The starting design was a 76-residue minibinder that laid its first helix and the preceding loop against the bacterial UPF0102 protein COX53_01885.

Target sequence: MACNFDVGKVGEGIAKNYLESKGYIVLEERFRSKRWGELDLICGKEGVLIFVEVKTRVSASFGNPALAVGYYKQKALRRAALYYCKTHPNCSESLRMDVIAIVLDNDGKTACEIKHYKNAF

Starting design: HVPLGPVPKTLKEFKELVKAQDAHADVMIEIYPKMEANGGKLTEEDAIRLGKQKAEKVARINEVKRKIIKEYKERQ

Computed backbone of the complex, before any changes:
Amino acid sequence: MACNFDVGKVGEGIAKNYLESKGYIVLEERFRSKRWGELDLICGKEGVLIFVEVKTRVSASFGNPALAVGYYKQKALRRAALYYCKTHPNCSESLRMDVIAIVLDNDGKTACEIKHYKNAF
Amino acid sequence: HVPLGPVPKTLKEFKELVKAQDAHADVMIEIYPKMEANGGKLTEEDAIRLGKQKAEKVARINEVKRKIIKEYKERQ
């Protein structure tokens, strides 16, 4: 049964709560970079500025390794991060790109798996 | 000490790493459509040429990462 609600938005909310529980400070959500697309979450922790791409799937039974970030997307996200720094000159100069992979239960709301890949690309 | 590997500590280091990663990504972006067009694999000629290019870009990424690690240790 297909649901019209945004699975990506649900996943981003779960990722935000997860990161906050680990001591991250969420600075921005869905930041637009004009040319390079949208950064899902921008966080700070221990003097590092961390850009998080959230990959969300329903049910791991579909065996989808596409929770990896493709090379085109990696290029875009790195450029978006540089754009953020250019437009926020007081931010940390130590930058990191992370991925959070979330598998939702069939209800599309409950995380059955959360994996945080630090310095993923 | 951060156990997360070579996190760039400056914007200059981040930009240098991005340049190396982009060069690798450009090779991979060429590989992908060529594989798709040829039944999921490269021709022998493309495999040799693009494989060499890929290896060169990976080596450059690793060189940049080693430099970042060295400078991080020197700042400690």
């Amino acid at each position: 049964m297909a649901c019209n609600f945004d699975v990506g938005k649900v996943g981003e909310g779960i990722a935000k709560n997860y990161l906050e529980s680990k001591g991250y400070i969420v600075l921005e959500e869905r930041f637009r970079s004009k040319r390079w697309g949208e950064l899902d979450l921008i966080c700070g922790k221990e003097g590092v500025l961390i850009f998080v791409e959230v990959k969300t799937r329903v049910s791991a039974s579909f065996g989808n390794p596409a929770l990896a970030v493709g090379y085109y997307k990696q290029k875009a996200l790195r450029r978006a991060a540089l754009y953020y720094c250019k437009t926020h000159p007081n931010c940390s100069e130590s930058l990191r790109m992370d991925v959070i992979a979330i598998v939702l239960d069939n209800d599309g709301k409950t995380a059955c798996e959360i994996k945080h890949y630090k310095n993923a690309f | 000490h951060v156990p997360l590997g070579p996190v760039p500590k400056t914007l200059k280091e981040f930009k240098e790493l991005v340049k190396a990663q982009d060069a690798h990504a450009d090779v991979m972006i060429e590989i992908y459509p060529k594989m798709e067009a040829n039944g999921g694999k490269l021709t022998e000629e493309d495999a040799i040429r693009l494989g060499k290019q890929k290896a060169e870009k990976v080596a450059r990424i690793n060189e940049v990462k080693r430099k970042i690690i060295k400078e991080y240790k020197e700042r400690q």

The binder's loop ran past the target's S94, R96 and K118. In the helix, F14 sat against a hydrophobic target patch, D22 and D26 paired with the target's basic K75, R78 and R79, and H24, A25, M28 and I29 gathered around the target's Y71. All structures and effects described here were computed, and none was measured experimentally.

The first mutant changed F to Y at position 14, where the phenylalanine touched the target's L82, L95 and M97. Compared with the starting design, it showed a predicted loss of affinity. The tyrosine kept those contacts while the binder's loop rearranged, so its hydroxyl may have been a poor match for the nonpolar patch.

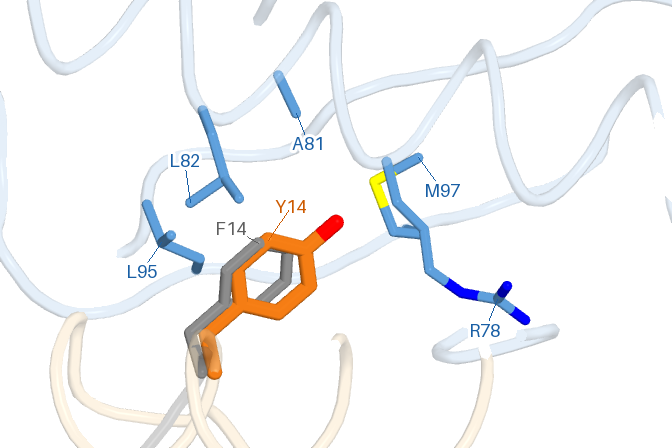
F to Y at position 14, with the old side chain gray, the new one orange, and target R78, A81, L82, L95 and M97 blue. Here and below, any dashes link polar atoms that lie close in one sampled model; some don't hold up in repeat predictions, and the text doesn't count them.

The next mutant combined P to E at position 8 with K to I at position 9. The proline's backbone hydrogen-bonded to target S94, and the lysine only grazed E93 and S94. Predicted binding stayed about the same, and neither replacement was kept. E8 rested against target V48 and I9 formed a backbone hydrogen bond with target L95, but the added contacts brought no clear benefit.

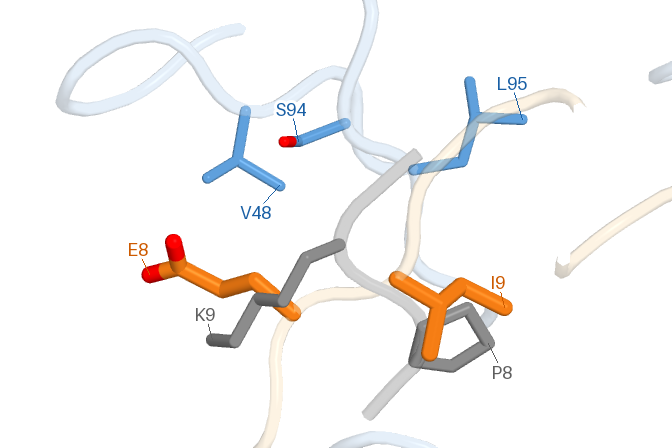
P to E at position 8 and K to I at position 9 near target V48, S94 and L95, with the old binder overlaid on the new pose.

F to W at position 14 came with D to N at position 26, altering the ring on the hydrophobic patch and the salt bridge to target K75. This mutant was expected to bind far less tightly than the running best, and it could not be placed reliably. Either the larger ring or the lost charge might have been responsible.

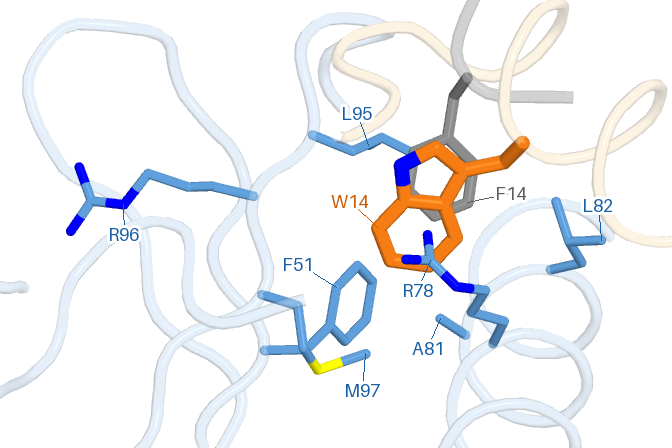
F to W at position 14 among target residues including L82, L95 and M97.

D to Q at position 26 changed the partner of target K75 on its own. The computed binding verdict was strongly unfavorable. No dependable binding geometry emerged, but the result suggested that a neutral amide could not stand in for the carboxylate.

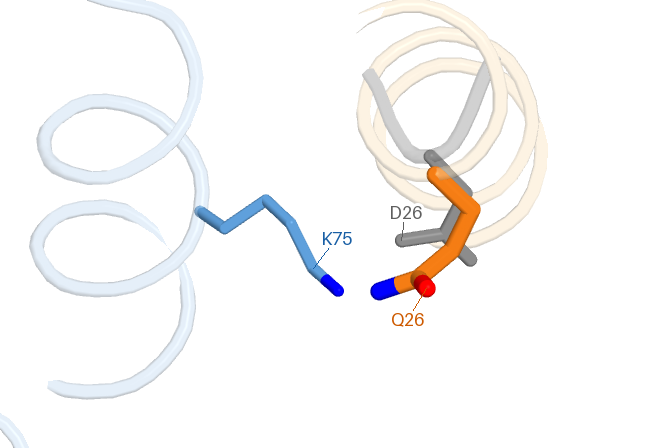
D to Q at position 26 beside target K75, overlaid on the earlier pose.

V to I at position 18 was paired with A to M at position 25. The valine touched target R78, and the alanine lay against Y71 and K75. Compared with the running best, the pair showed a large predicted loss of affinity. Its placement was uncertain; added bulk may have crowded the helix face, though neither replacement was tested alone.

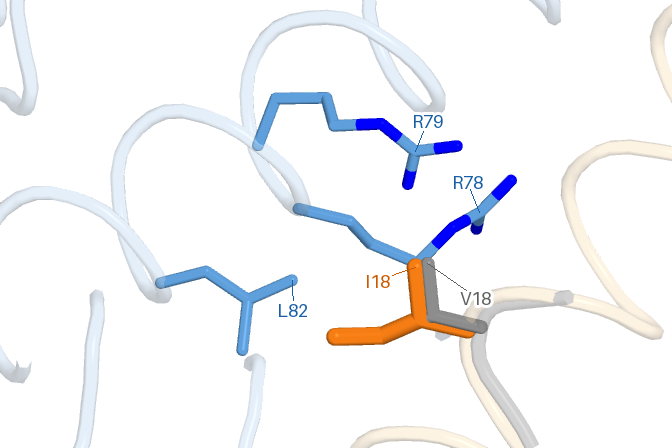
V to I at position 18 near target R78, R79 and L82, overlaid on the earlier pose.

V to A at position 18 shortened the side chain that touched target R78. Predicted binding fell sharply, and there was no trustworthy model of the complex to show why.

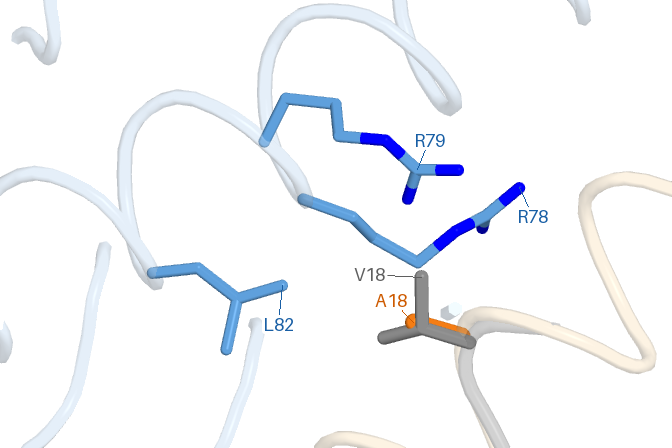
V to A at position 18 near target R78, R79 and L82, overlaid on the earlier pose.

In the loop, V to W at position 7 joined P to E at position 8, replacing residues that contacted target R96 and S94, respectively. The mutant was expected to bind much more weakly than the running best, and its position was unresolved. Since E8 had been tolerated in another pairing, the bulky tryptophan was the likelier cause, though this was not isolated.

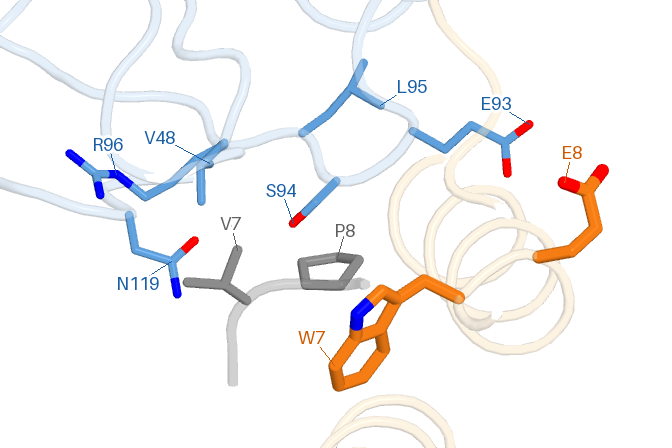
V to W at position 7 and P to E at position 8 near target V48, S94, R96 and N119, overlaid on the earlier pose.

D to Y at position 22 replaced an aspartate that leaned on target K75 and formed salt bridges with R78 and R79. The modelled verdict on binding was heavily unfavorable. No reliable arrangement was found, plausibly because a large neutral ring could not satisfy the arginines.

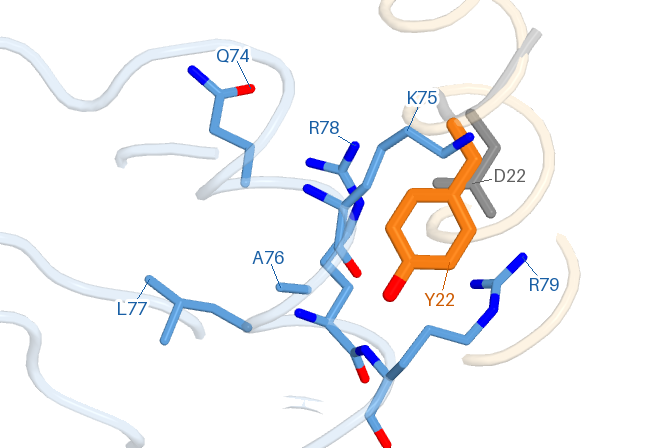
D to Y at position 22 near target K75, R78 and R79, overlaid on the earlier pose.

V to I at position 7 slightly enlarged the loop residue resting on target R96. Compared with the running best, this mutant showed a predicted gain in affinity, and it was carried forward. I7 made a backbone hydrogen bond to target N119, and binder K9 made one to target L95. Binder P8 traded its hydrogen bond for packing against target V48 and S94. The gain probably came from a better-seated loop.

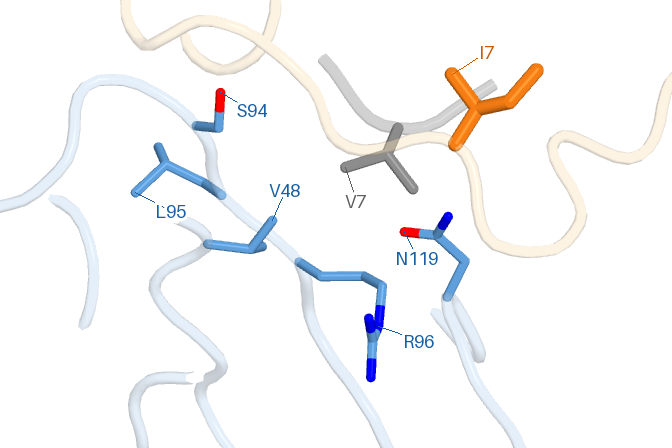
V to I at position 7 with target V48, S94, L95, R96 and N119.

D to E at position 22 lengthened the acid, which in the new running best touched target K75 and paired with R79. Predicted binding dropped steeply. The glutamate kept both contacts, but binder D26 lost its salt bridge to K75, and binder A25 and I29 lost contact with target K75 and Y71, respectively. The extra length may have displaced the helix.

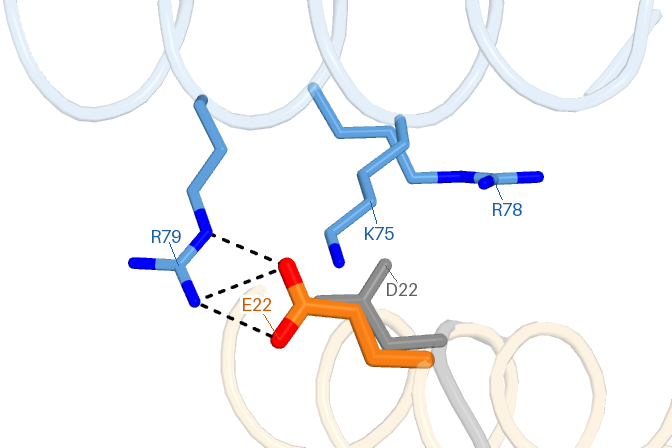
D to E at position 22 with target K75, R78 and R79.

L to F at position 4 accompanied D to P at position 26. The leucine by then lay against target N119, and the aspartate paired with K75. The mutant was expected to bind far less tightly than the running best, and it had no well-defined placement. Proline removed the charge and could have distorted the helix, although the phenylalanine's share was unknown.

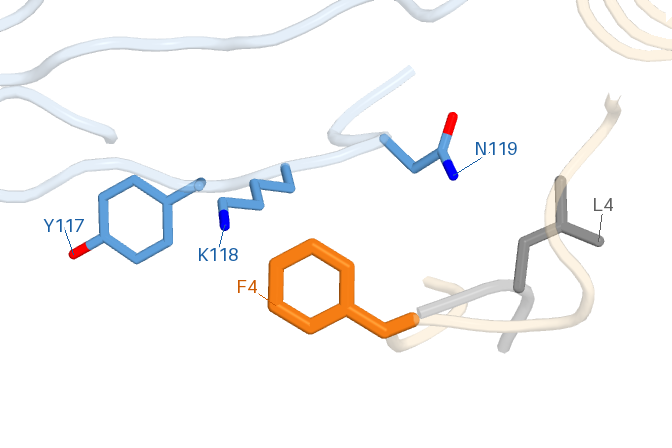
L to F at position 4 near target Y117, K118 and N119, overlaid on the earlier pose.

P to G at position 6 replaced a residue that only brushed target R96, K118 and N119. The computed binding verdict was favorable, and G6 joined I7 in the running best. The contacts were unchanged and did not explain the gain; perhaps a more flexible backbone let the loop settle.

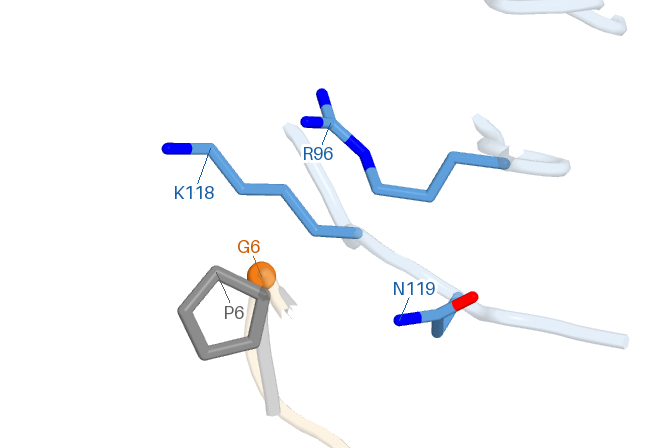
P to G at position 6 with target R96, K118 and N119.

A to N at position 25 put an amide where a methyl group had met target Y71 and K75. Relative to the running best, the mutant showed a predicted loss of affinity. The asparagine kept both contacts and hydrogen-bonded to the backbone of Y71, which may not have repaid the cost of burying a larger polar group.

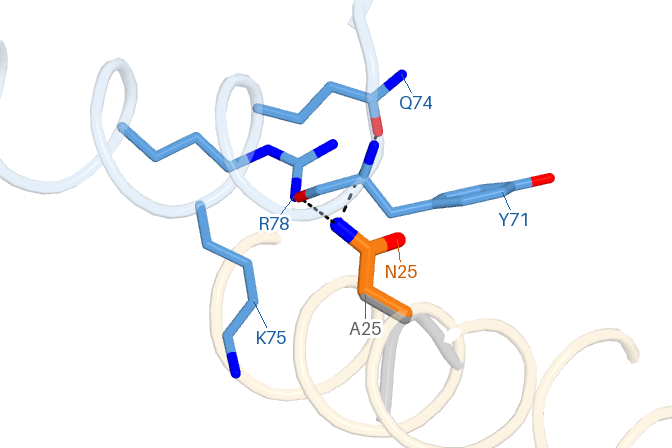
A to N at position 25 with target Y71, Q74, K75 and R78.

V to S at position 18 came with Y to I at position 32, where the old residues touched target R78 and Y71, respectively. Predicted binding went up, and both replacements were kept. S18 hardly reached R78, binder F14 gained contact with R78 while leaving target A81, and I32 stayed against Y71. Neither replacement could be credited alone, and the contacts did not explain why serine was accepted here when alanine had fared so badly in the starting design.

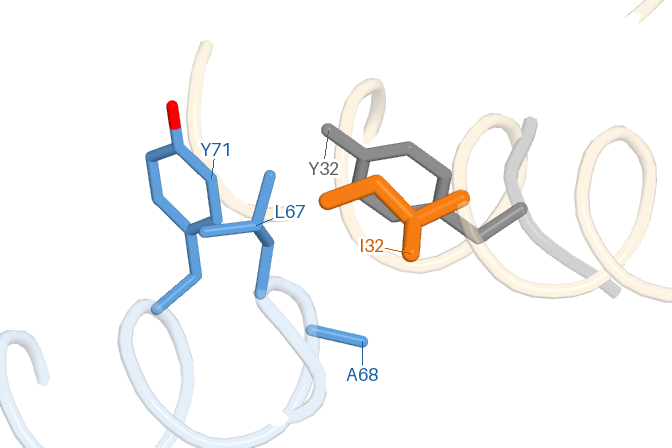
Y to I at position 32 with target L67, A68 and Y71.

A to E at position 25 placed an acid at the site facing target Y71 and K75. This mutant was expected to bind less tightly than the running best. The glutamate added a salt bridge to target R78, but binder I29 came away from Y71. As with asparagine, a larger polar side chain seemed to cost more than its new bond returned.

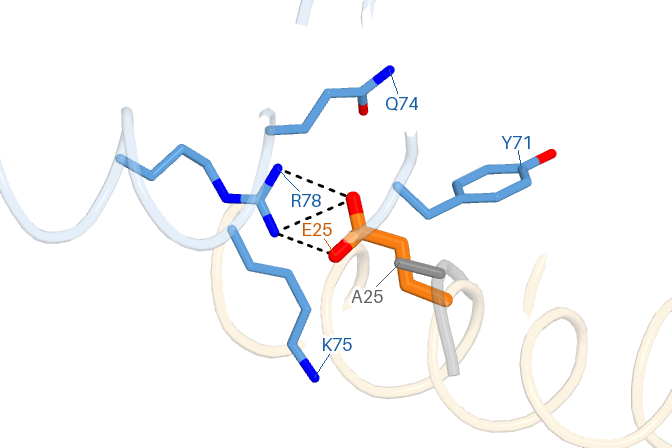
A to E at position 25 with target Y71, Q74, K75 and R78.

A to G at position 25 removed the methyl group that touched those same target residues, Y71 and K75. The predicted binding verdict was neutral, and alanine was retained. Glycine made only faint contact with Y71, suggesting that smallness mattered more here than the methyl's packing.

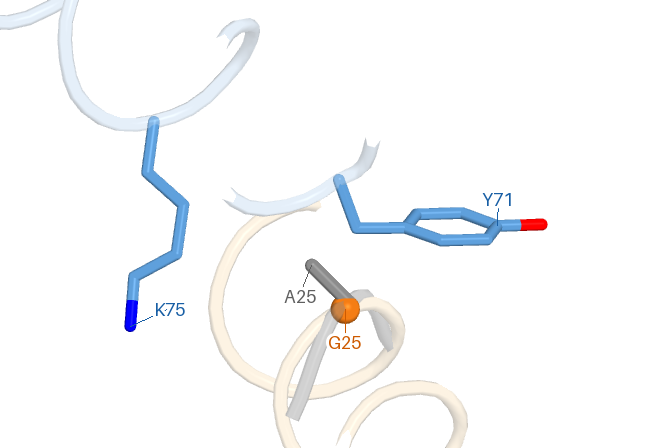
A to G at position 25 with target Y71 and K75.

L to N at position 4 was combined with D to Y at position 22. The leucine touched target N119, while the aspartate met K75 and bridged R78 and R79. Compared with the running best, the mutant showed a large predicted loss of affinity. Its contacts could not be established, but Y22 alone had been very damaging earlier and probably accounted for much of the loss.

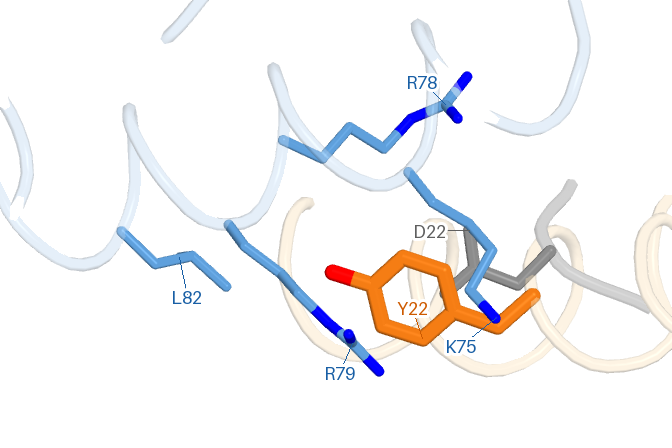
D to Y at position 22 with target K75, R78, R79 and L82.

The best design overall carried P to G at position 6, V to I at position 7, V to S at position 18 and Y to I at position 32. It was predicted to bind far better than the start, with a confidently modelled interface.

Final design: HVPLGGIPKTLKEFKELSKAQDAHADVMIEIIPKMEANGGKLTEEDAIRLGKQKAEKVARINEVKRKIIKEYKERQ

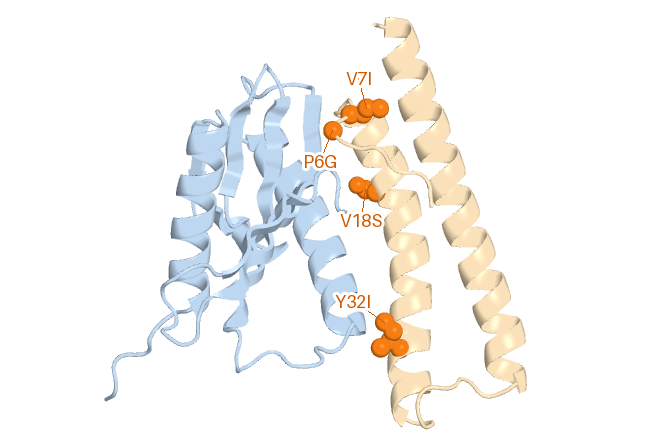
The final complex, with the target pale blue, the binder pale orange and the side chains that differ from the start as orange spheres.

For this target, the predictions favored aspartates at binder positions 22 and 26, facing the target's K75, R78 and R79, and phenylalanine at 14 against its L82, L95 and M97. They favored alanine or glycine at 25, with H24, M28, I29 and I32 surrounding target Y71, although I32 and S18 were supported only as a pair. In the loop they preferred glycine at 6 and isoleucine at 7, with backbone hydrogen bonds to target L95 and N119. They argued against removing either acid, lengthening the one at 22, enlarging the ring at 14, or putting larger polar residues at 25, even ones that formed a new hydrogen bond or salt bridge.